Student: How does a nanobody grip a surface where charged side chains, greasy patches and exposed backbone lie side by side? The target is a calcineurin-like phosphoesterase domain-containing protein.

Target: MSLLLHVSDTHFGTEQPEVVEAVVALAQQRRPDVLVLSGDLTQRARRRQFAAALRFCERLAVPRWLVLPGNHDIPLFDVFTRAFAPYRGFVRRFGADFAPELDLDDVLVIGVNTTRRYRHKHGEVSAAQVAAVAARLRAARPEQVRIVVTHQPVDLPPERDPKNLLRGRERAVPAWVEAGADLVLGGHIHWPFVRPLSASFPQLRRSAWAVSAGTAVSSRVRMQVGNSLNLITTHGDGRVVVERFDFRAGAGFGVVDRHDLQTAG

Starting nanobody: QVQLQESGGGLVQAGGSLRLSCAASGSISGGIRMGWYRQAPGKQREFVAISFPVGTRLAGSVKGRFTISRDNAKNTVYLQMNSLEPEDTAVYYCNVHVGQKYYWGQGTQVTVSA

Folding the sequences together gives this model.
């Protein structure tokens, strides 16, 4: 059994101190095994913002991390840095591994960098990345829940703007799910959801879900959804529980939604 | 590459103390996190303790008995194990995180006799 804390879109530079303290308190109470930060750590990719993101991760005291850059983690206005060292701020704090993975007894987590220096907002996944992730998934042990993490989402609820979808998802989702993926985690749109991938990919022969985290600590929230994060529990029998936690001022983070998922194994 | 040197294991009577150390050397960039896992015979490797630059976390089973500390100048982490019980008998592995890469020590045997 593993407990994963799935946070996204912290946008340090716009963080709300009360909400930051509430995430720290939740992590102290629940003691997650894994931190997944699915991109957009910073508002503007500034050195002090990456430093603040690192301090936040350290304060959570989670033993294992998987952290990806998002489109805001590449400098927008510093064209020299964007051209020659787009990930410099990220690399200084989180290292240069853009395909990180966590291989635990009961869960495999594979990160995929979907950002590009030539894109300001949109993400993509290359044919080479699709193949590499699929190969890694096929090598996974049968007892592992298999999780792929992107910043831009591979699927969206029907009411959301399809421009926000990960470019290359049409190749990636079938290849990854057939190779053994159970969950694809993302962020980017500041809107939490859990959605079966069969709803958009009806030809899939295995159950799998897209899971999005909302905005964990930033004031950059959607009108209908405040600050939000997920706790994901993996069980030894292939059951996965995704719990959405929303922040309320004065009360901290509380459970507002729950999905009981059965993986294909 | 990161290399780890562990020391401090051995045999001790129940109620006794041991101190483990692990020194990390090599290419170190980004935040470094250092900790300990243990594996008893026939059991899975379990989390014991981790030290971040600004904090620590201990497993519930060792809280109040074990303390983790670090020397940042030497990239060395220490595990002070007090009030040892026979259930603490295991191979203790240093675990070091540099950026998002994880490195394991060879393990140090700790044996606690009744």
């Amino acid at each position: 059994m593993s407990l994963l804390l799935h946070v996204s879109d912290t946008h340090f530079g716009t963080e709300q101190p009360e909400v930051v303290e509430a995430v720290v308190a939740l992590a102290q109470q629940r003691r997650p095994d894994v931190l997944v930060l699915s991109g957009d750590l910073t508002q503007r990719a500034r050195r002090r913002q990456f430093a603040a993101a690192l301090r936040f991760c350290e304060r959570l005291a989670v033993p294992r991390w998987l952290v990806l850059p998002g489109n805001h983690d590449i400098p927008l206005f510093d064209v020299f840095t964007r051209a020659f060292a787009p990930y410099r701020g990220f690399v200084r704090r989180f290292g240069a591994d853009f395909a990180p993975e966590l291989d635990l007894d009961d869960v495999l987590v594979i990160g995929v960098n979907t950002t590009r220096r030539y894109r300001h907002k949109h993400g993509e996944v290359s044919a080479a990345q699709v193949a590499a992730v699929a190969a890694r998934l096929r090598a996974a042990r049968p007892e592992q829940v298999r999780i792929v993490v992107t910043h831009q989402p591979v699927d969206l609820p029907p009411e959301r703007d399809p421009k926000n979808l990960l470019r290359g998802r049409e190749r990636a989702v079938p290849a990854w799910v057939e190779a053994g993926a159970d969950l694809v985690l993302g962020g980017h749109i500041h809107w939490p959801f859990v959605r079966p991938l069969s709803a958009s990919f009806p030809q899939l022969r295995r159950s799998a879900w897209a899971v999005s985290a909302g905005t964990a600590v930033s004031s950059r929230v959607r009108m209908q959804v405040g600050n939000s994060l997920n706790l994901i529990t993996t069980h030894g029998d292939g059951r996965v529980v995704v719990e959405r936690f929303d922040f309320r001022a004065g009360a901290g983070f509380g459970v507002v939604d729950r999905h009981d998922l059965q993986t294909a194994g | 590459q990161v290399q780890l040197q562990e020391s401090g294991g051995g045999l001790v009577q129940a109620g006794g103390s041991l101190r483990l150390s692990c020194a990390a050397s090599g290419s170190i960039s980004g935040g470094i996190r250092m900790g300990w896992y243990r594996q008893a015979p026939g059991k899975q490797r379990e989390f014991v303790a981790i030290s971040f630059p600004v904090g620590t976390r201990l497993a519930g089973s060792v809280k109040g008995r074990f303390t983790i500390s670090r020397d940042n100048a030497k990239n060395t982490v220490y595990l002070q194990m007090n009030s040892l019980e026979p259930e603490d008998t295991a191979v203790y592995y240093c675990n070091v995180h540099v950026g998002q890469k994880y490195y394991w020590g060879q393990g140090t045997q700790v044996t606690v006799s009744a």

Tutor: Polar groups that give up water need new partners, and nonpolar ones need a close fit. All structures and outcomes here are computed, not measured. Numbering is sequential along each chain, not an antibody scheme.

Student: What does p.Leu58Phe/p.Gly99Pro do? In CDR2, Leu58's backbone hydrogen-bonds to target Arg31; in CDR3, Gly99 grazes target Phe94 and Gly95.

Tutor: It is predicted to weaken binding greatly, and no reliable pose emerges. Proline may restrict the loop, but either edit could be responsible.

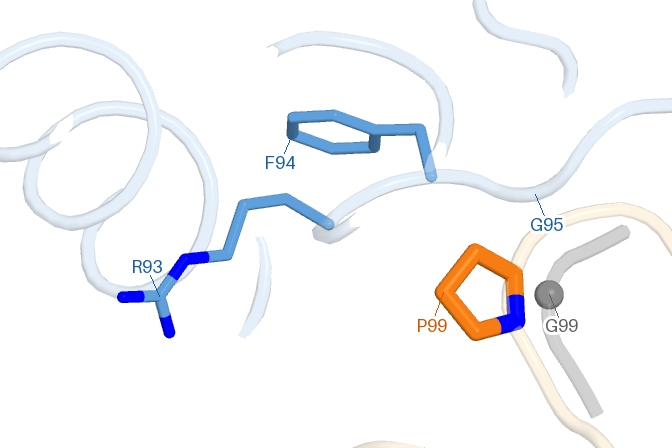
The p.Gly99Pro edit near target Arg93, Phe94 and Gly95, with the old side chain gray, the new orange and the target blue. In every panel, a dashed line is a polar contact in that particular model; the text follows the consensus of the predictions, so the two can differ.

Student: And p.Lys101Arg? CDR3's Lys101 forms a salt bridge with target Asp97.

Tutor: The predicted effect is negative. Arginine hardly reaches Asp97, and framework Tyr37 loses its hydrogen bond to target Arg64. Keeping the charge apparently does not guarantee the geometry.

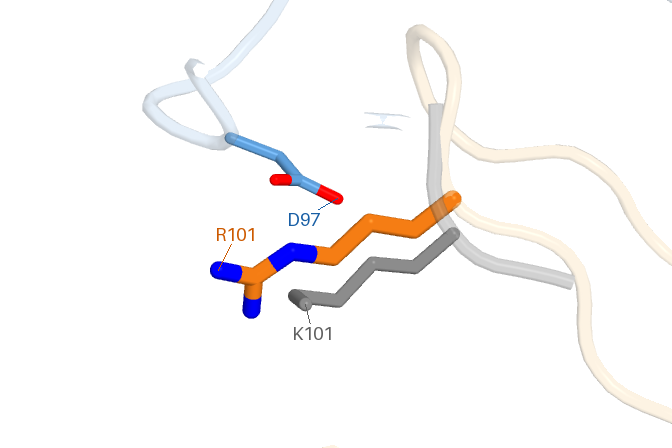
The p.Lys101Arg edit beside target Asp97.

Student: What about p.Arg57Tyr/p.Leu58Phe? Beside Leu58, Arg57 hydrogen-bonds to the backbone of target Arg31, Pro32 and Ala61, despite Arg31's like charge.

Tutor: Predicted binding weakens sharply, with no dependable pose. Tyrosine probably cannot replace arginine's spread of hydrogen-bond donors, though Phe58 clouds the comparison.

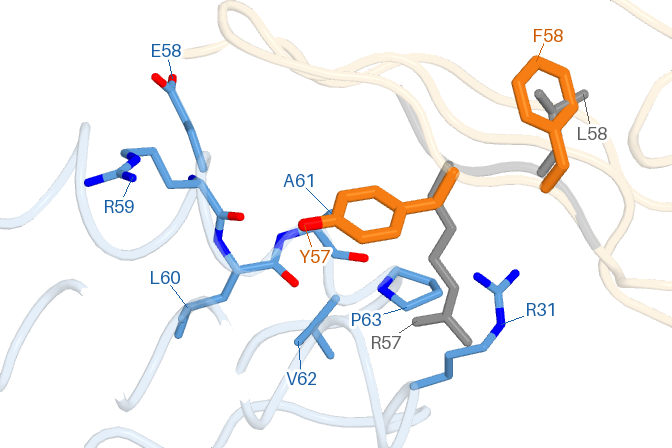
The p.Arg57Tyr/p.Leu58Phe edits, laid onto the earlier pose, near target Arg31, Ala61 and Pro63.

Student: How does p.His97Gln fare? CDR3's His97 hydrogen-bonds to the backbone of target Pro63.

Tutor: It is predicted to strengthen binding and joins the best design so far. Glutamine keeps that bond, while binder Gln100 gains a backbone-to-backbone bond with target Phe94. The flexible amide may let the loop settle.

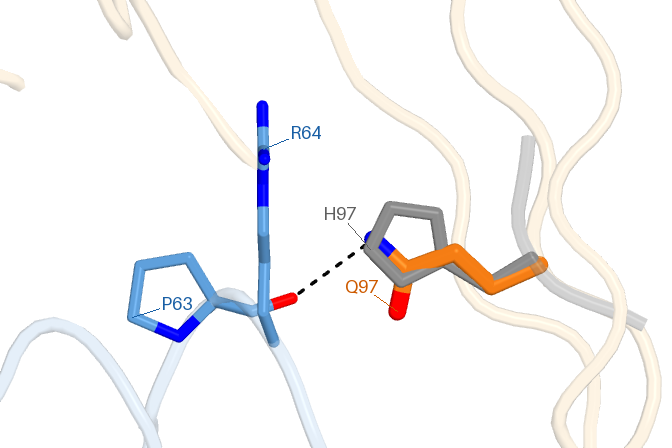
The p.His97Gln edit beside target Pro63 and Arg64.

Student: Take p.Arg33Ile/p.Tyr102Leu. CDR1's Arg33 rests on target Trp65. CDR3's Tyr102 lies against target Arg64 and Leu102 and hydrogen-bonds to Trp65's backbone.

Tutor: The predicted effect is strongly negative, leaving no credible pose. Leucine lacks tyrosine's ring and hydroxyl, a plausible cost, but the edits are not separated.

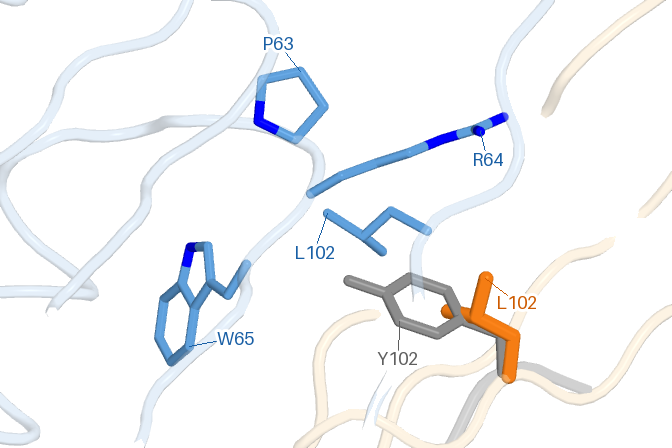
The p.Tyr102Leu edit, laid onto the earlier pose, near target Arg64, Trp65 and Leu102.

Student: And p.Phe52Val/p.Arg57Glu? CDR2's Phe52 covers target Glu58, Ala61, Val62 and Trp65, while Arg57 holds the target's backbone.

Tutor: This candidate is predicted to weaken binding severely, and its pose is uncertain. Valine would cover less surface, and glutamate cannot donate to backbone carbonyls; either might matter.

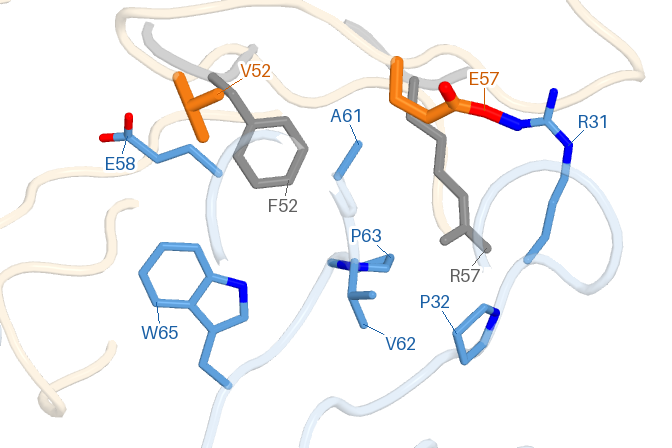
The p.Phe52Val/p.Arg57Glu edits near target Arg31, Glu58, Ala61 and Trp65.

Student: What of p.Val54Ser? CDR2's Val54 leans on target Glu58.

Tutor: Binding is predicted to weaken. Serine hydrogen-bonds to Glu58, but binder Gln100 loses its backbone bond to target Phe94. In this setting, the new bond seemingly fails to offset the loss.

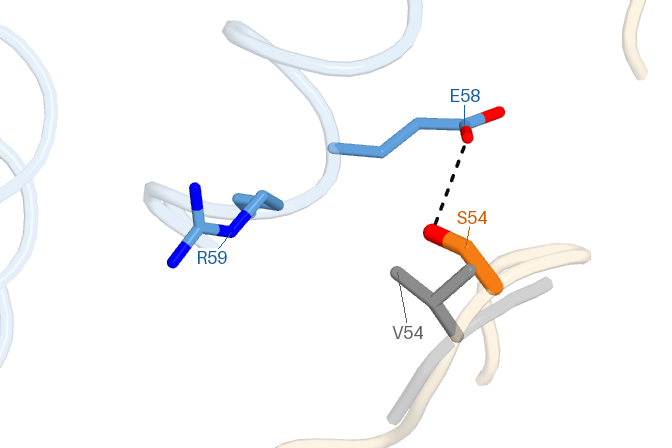
The p.Val54Ser edit beside target Glu58 and Arg59.

Student: How about p.Gly31Ala? CDR1's Gly31 just brushes target Leu54 and Glu58.

Tutor: Here the predicted effect is negative. Alanine nestles against Leu54, yet binder Tyr37 loses its bond to target Arg64. The added methyl may nudge the nanobody out of position.

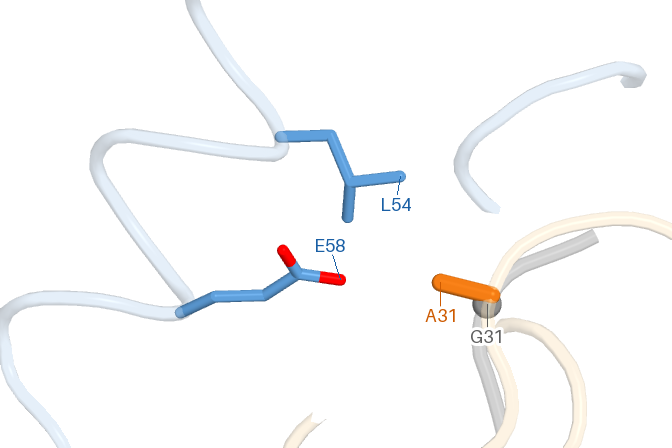
The p.Gly31Ala edit beside target Leu54 and Glu58.

Student: And p.Gly99Pro alone, where glycine skims target Phe94 and Gly95?

Tutor: It is predicted to weaken binding greatly. Proline presses on target Arg93, Phe94 and Gly95, but binder Gln100 trades its backbone-to-backbone bond with Phe94 for a side-chain one and leaves target Pro100. Binder Phe52 also leaves target Trp65. The rigid ring probably distorts the loop.

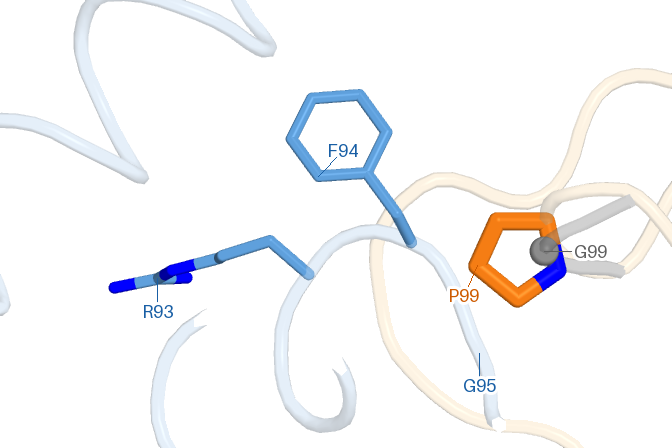
The p.Gly99Pro edit against target Arg93, Phe94 and Gly95.

Student: Consider p.Arg57Leu/p.Gln100Met. Arg57 bonds to target backbone; CDR3's Gln100 touches target Leu66, Val67 and Pro100 and hydrogen-bonds to the backbones of Val67 and Phe94.

Tutor: The predicted effect is heavily negative, without a trustworthy pose. Both replacements remove side-chain donors, possibly stranding target carbonyls, though their shares are unknown.

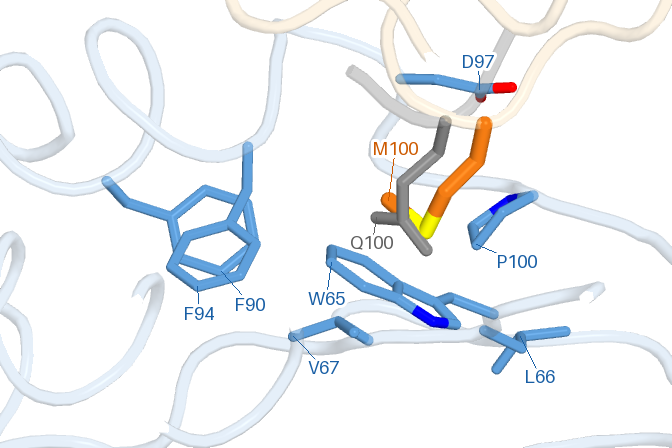
The p.Gln100Met edit near target Val67, Phe94 and Pro100.

Student: What about p.Pro53Glu/p.Gln100Asn? CDR2's Pro53 sits against target Glu58, and Gln100 has those same contacts.

Tutor: The pair is predicted to strengthen binding, so both carry forward. Asn100 hydrogen-bonds to the backbones of target Val67 and Asp97, and binder Gly30 and Gly31 gain backbone bonds to target Arg92 and Arg93. Glu53 sits near the like charge of target Glu58. The shorter amide may fit better, but neither edit is isolated.

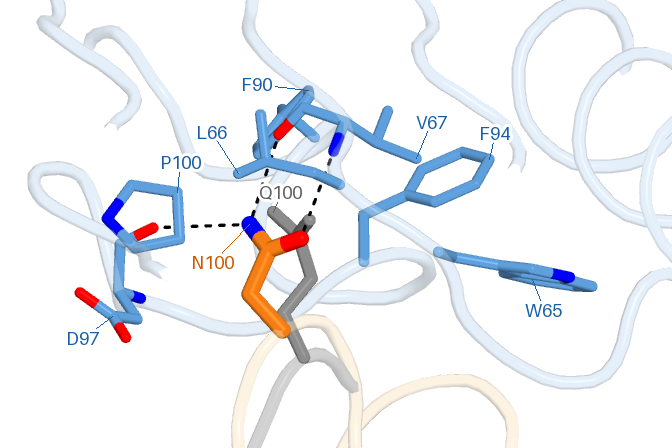
The p.Gln100Asn edit near target Val67, Asp97 and Pro100.

Student: And p.Ser29Val/p.Gly30Glu in CDR1? Ser29 has no lasting contact; Gly30 pairs its backbone with target Arg92.

Tutor: The predicted effect is positive, and both enter the best design so far. Glu30 forms a salt bridge with target Arg93, although binder Gly31 loses its bond there. Val29 grazes target Val91 and Arg92. Charge pairing is a likely reason, though valine may contribute.

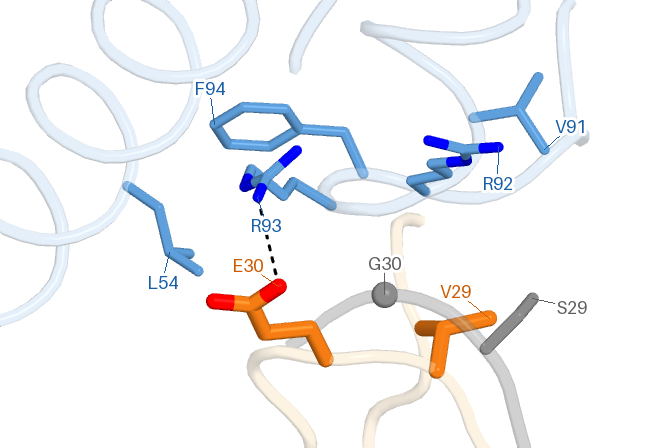
The p.Ser29Val/p.Gly30Glu edits near target Val91, Arg92 and Arg93.

Student: How does p.Val54Ser/p.Lys101Arg do? Val54 still leans on target Glu58, and Lys101 pairs with target Asp97.

Tutor: Together they are predicted to weaken binding. Serine hydrogen-bonds to Glu58 and arginine keeps the salt bridge, so the contacts offer no clear explanation.

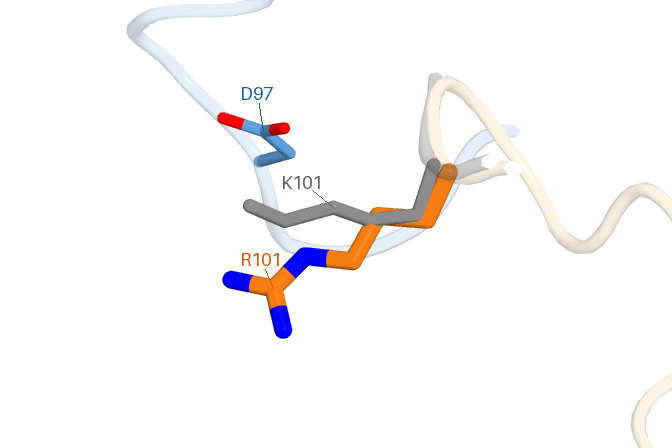
The p.Lys101Arg edit beside target Asp97.

Student: And p.Val54Ser/p.Leu58Glu? Val54 touches target Glu58, while binder Leu58's backbone bonds to target Arg31.

Tutor: Predicted binding weakens. The new glutamate retains the backbone bond but forms no salt bridge, serine scarcely meets target Glu58, and binder Lys63 approaches Arg31's like charge. Lost packing or repulsion could contribute.

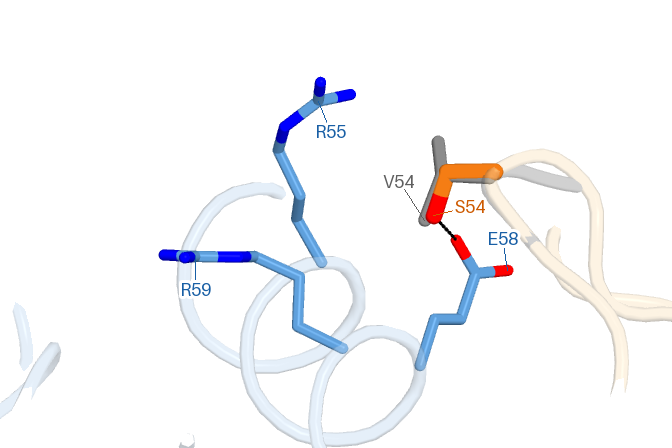
The p.Val54Ser edit near target Arg55, Glu58 and Arg59.

Student: What about p.Arg33Gly/p.Val54Ser? Arg33 rests on target Trp65, and Val54 on target Glu58.

Tutor: This candidate is predicted to strengthen binding, and both edits stay. Gly33 makes no lasting contact, but Ser54 fits against Glu58, bonding through both backbone and side chain. Binder Val29, Glu30 and Gly31 gain contacts with target Arg92 and Arg93, while Arg57 loses some of its own. Removing Arg33's bulk may let the loops reseat so that serine suits, though p.Arg33Gly never appears alone.

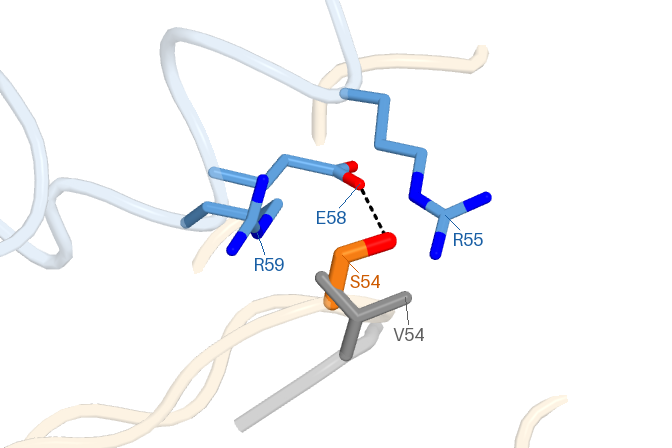
The p.Val54Ser edit near target Arg55, Glu58 and Arg59.

Student: Which design comes out best overall?

Tutor: That last one, with p.Ser29Val/p.Gly30Glu/p.Arg33Gly/p.Pro53Glu/p.Val54Ser/p.His97Gln/p.Gln100Asn. It is predicted to bind far more strongly than the start, with a confidently modelled interface.

Final nanobody: QVQLQESGGGLVQAGGSLRLSCAASGSIVEGIGMGWYRQAPGKQREFVAISFESGTRLAGSVKGRFTISRDNAKNTVYLQMNSLEPEDTAVYYCNVQVGNKYYWGQGTQVTVSA

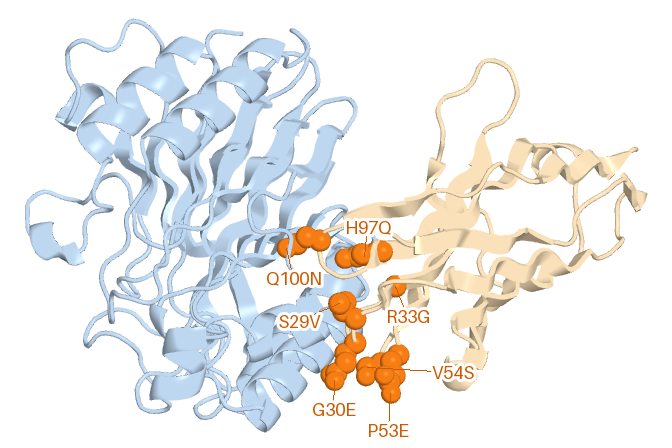
The final complex, with the target pale blue, the binder pale orange and side chains that differ from the start as orange spheres.

Student: So what does this target want?

Tutor: The predictions favor hydrogen bonds to its exposed backbone, supported by aromatic packing and well-placed charges. On the binder, that means Arg57 donating to the backbone around target Pro32 and Ala61, Asn100's amide by target Val67, and glutamine at 97. Phe52 and Tyr102 supply rings around target Arg64 and Trp65, while Glu30 and Lys101 pair with target Arg93 and Asp97. Several of these preferences rest on paired edits.

The predictions also favor glycine at binder positions 31 and 99, and serine at 54 only alongside Gly33. They argue against proline at 99, arginine at 101 and, less certainly, replacing Arg57 or putting phenylalanine at 58. An added contact is worth little if it displaces others.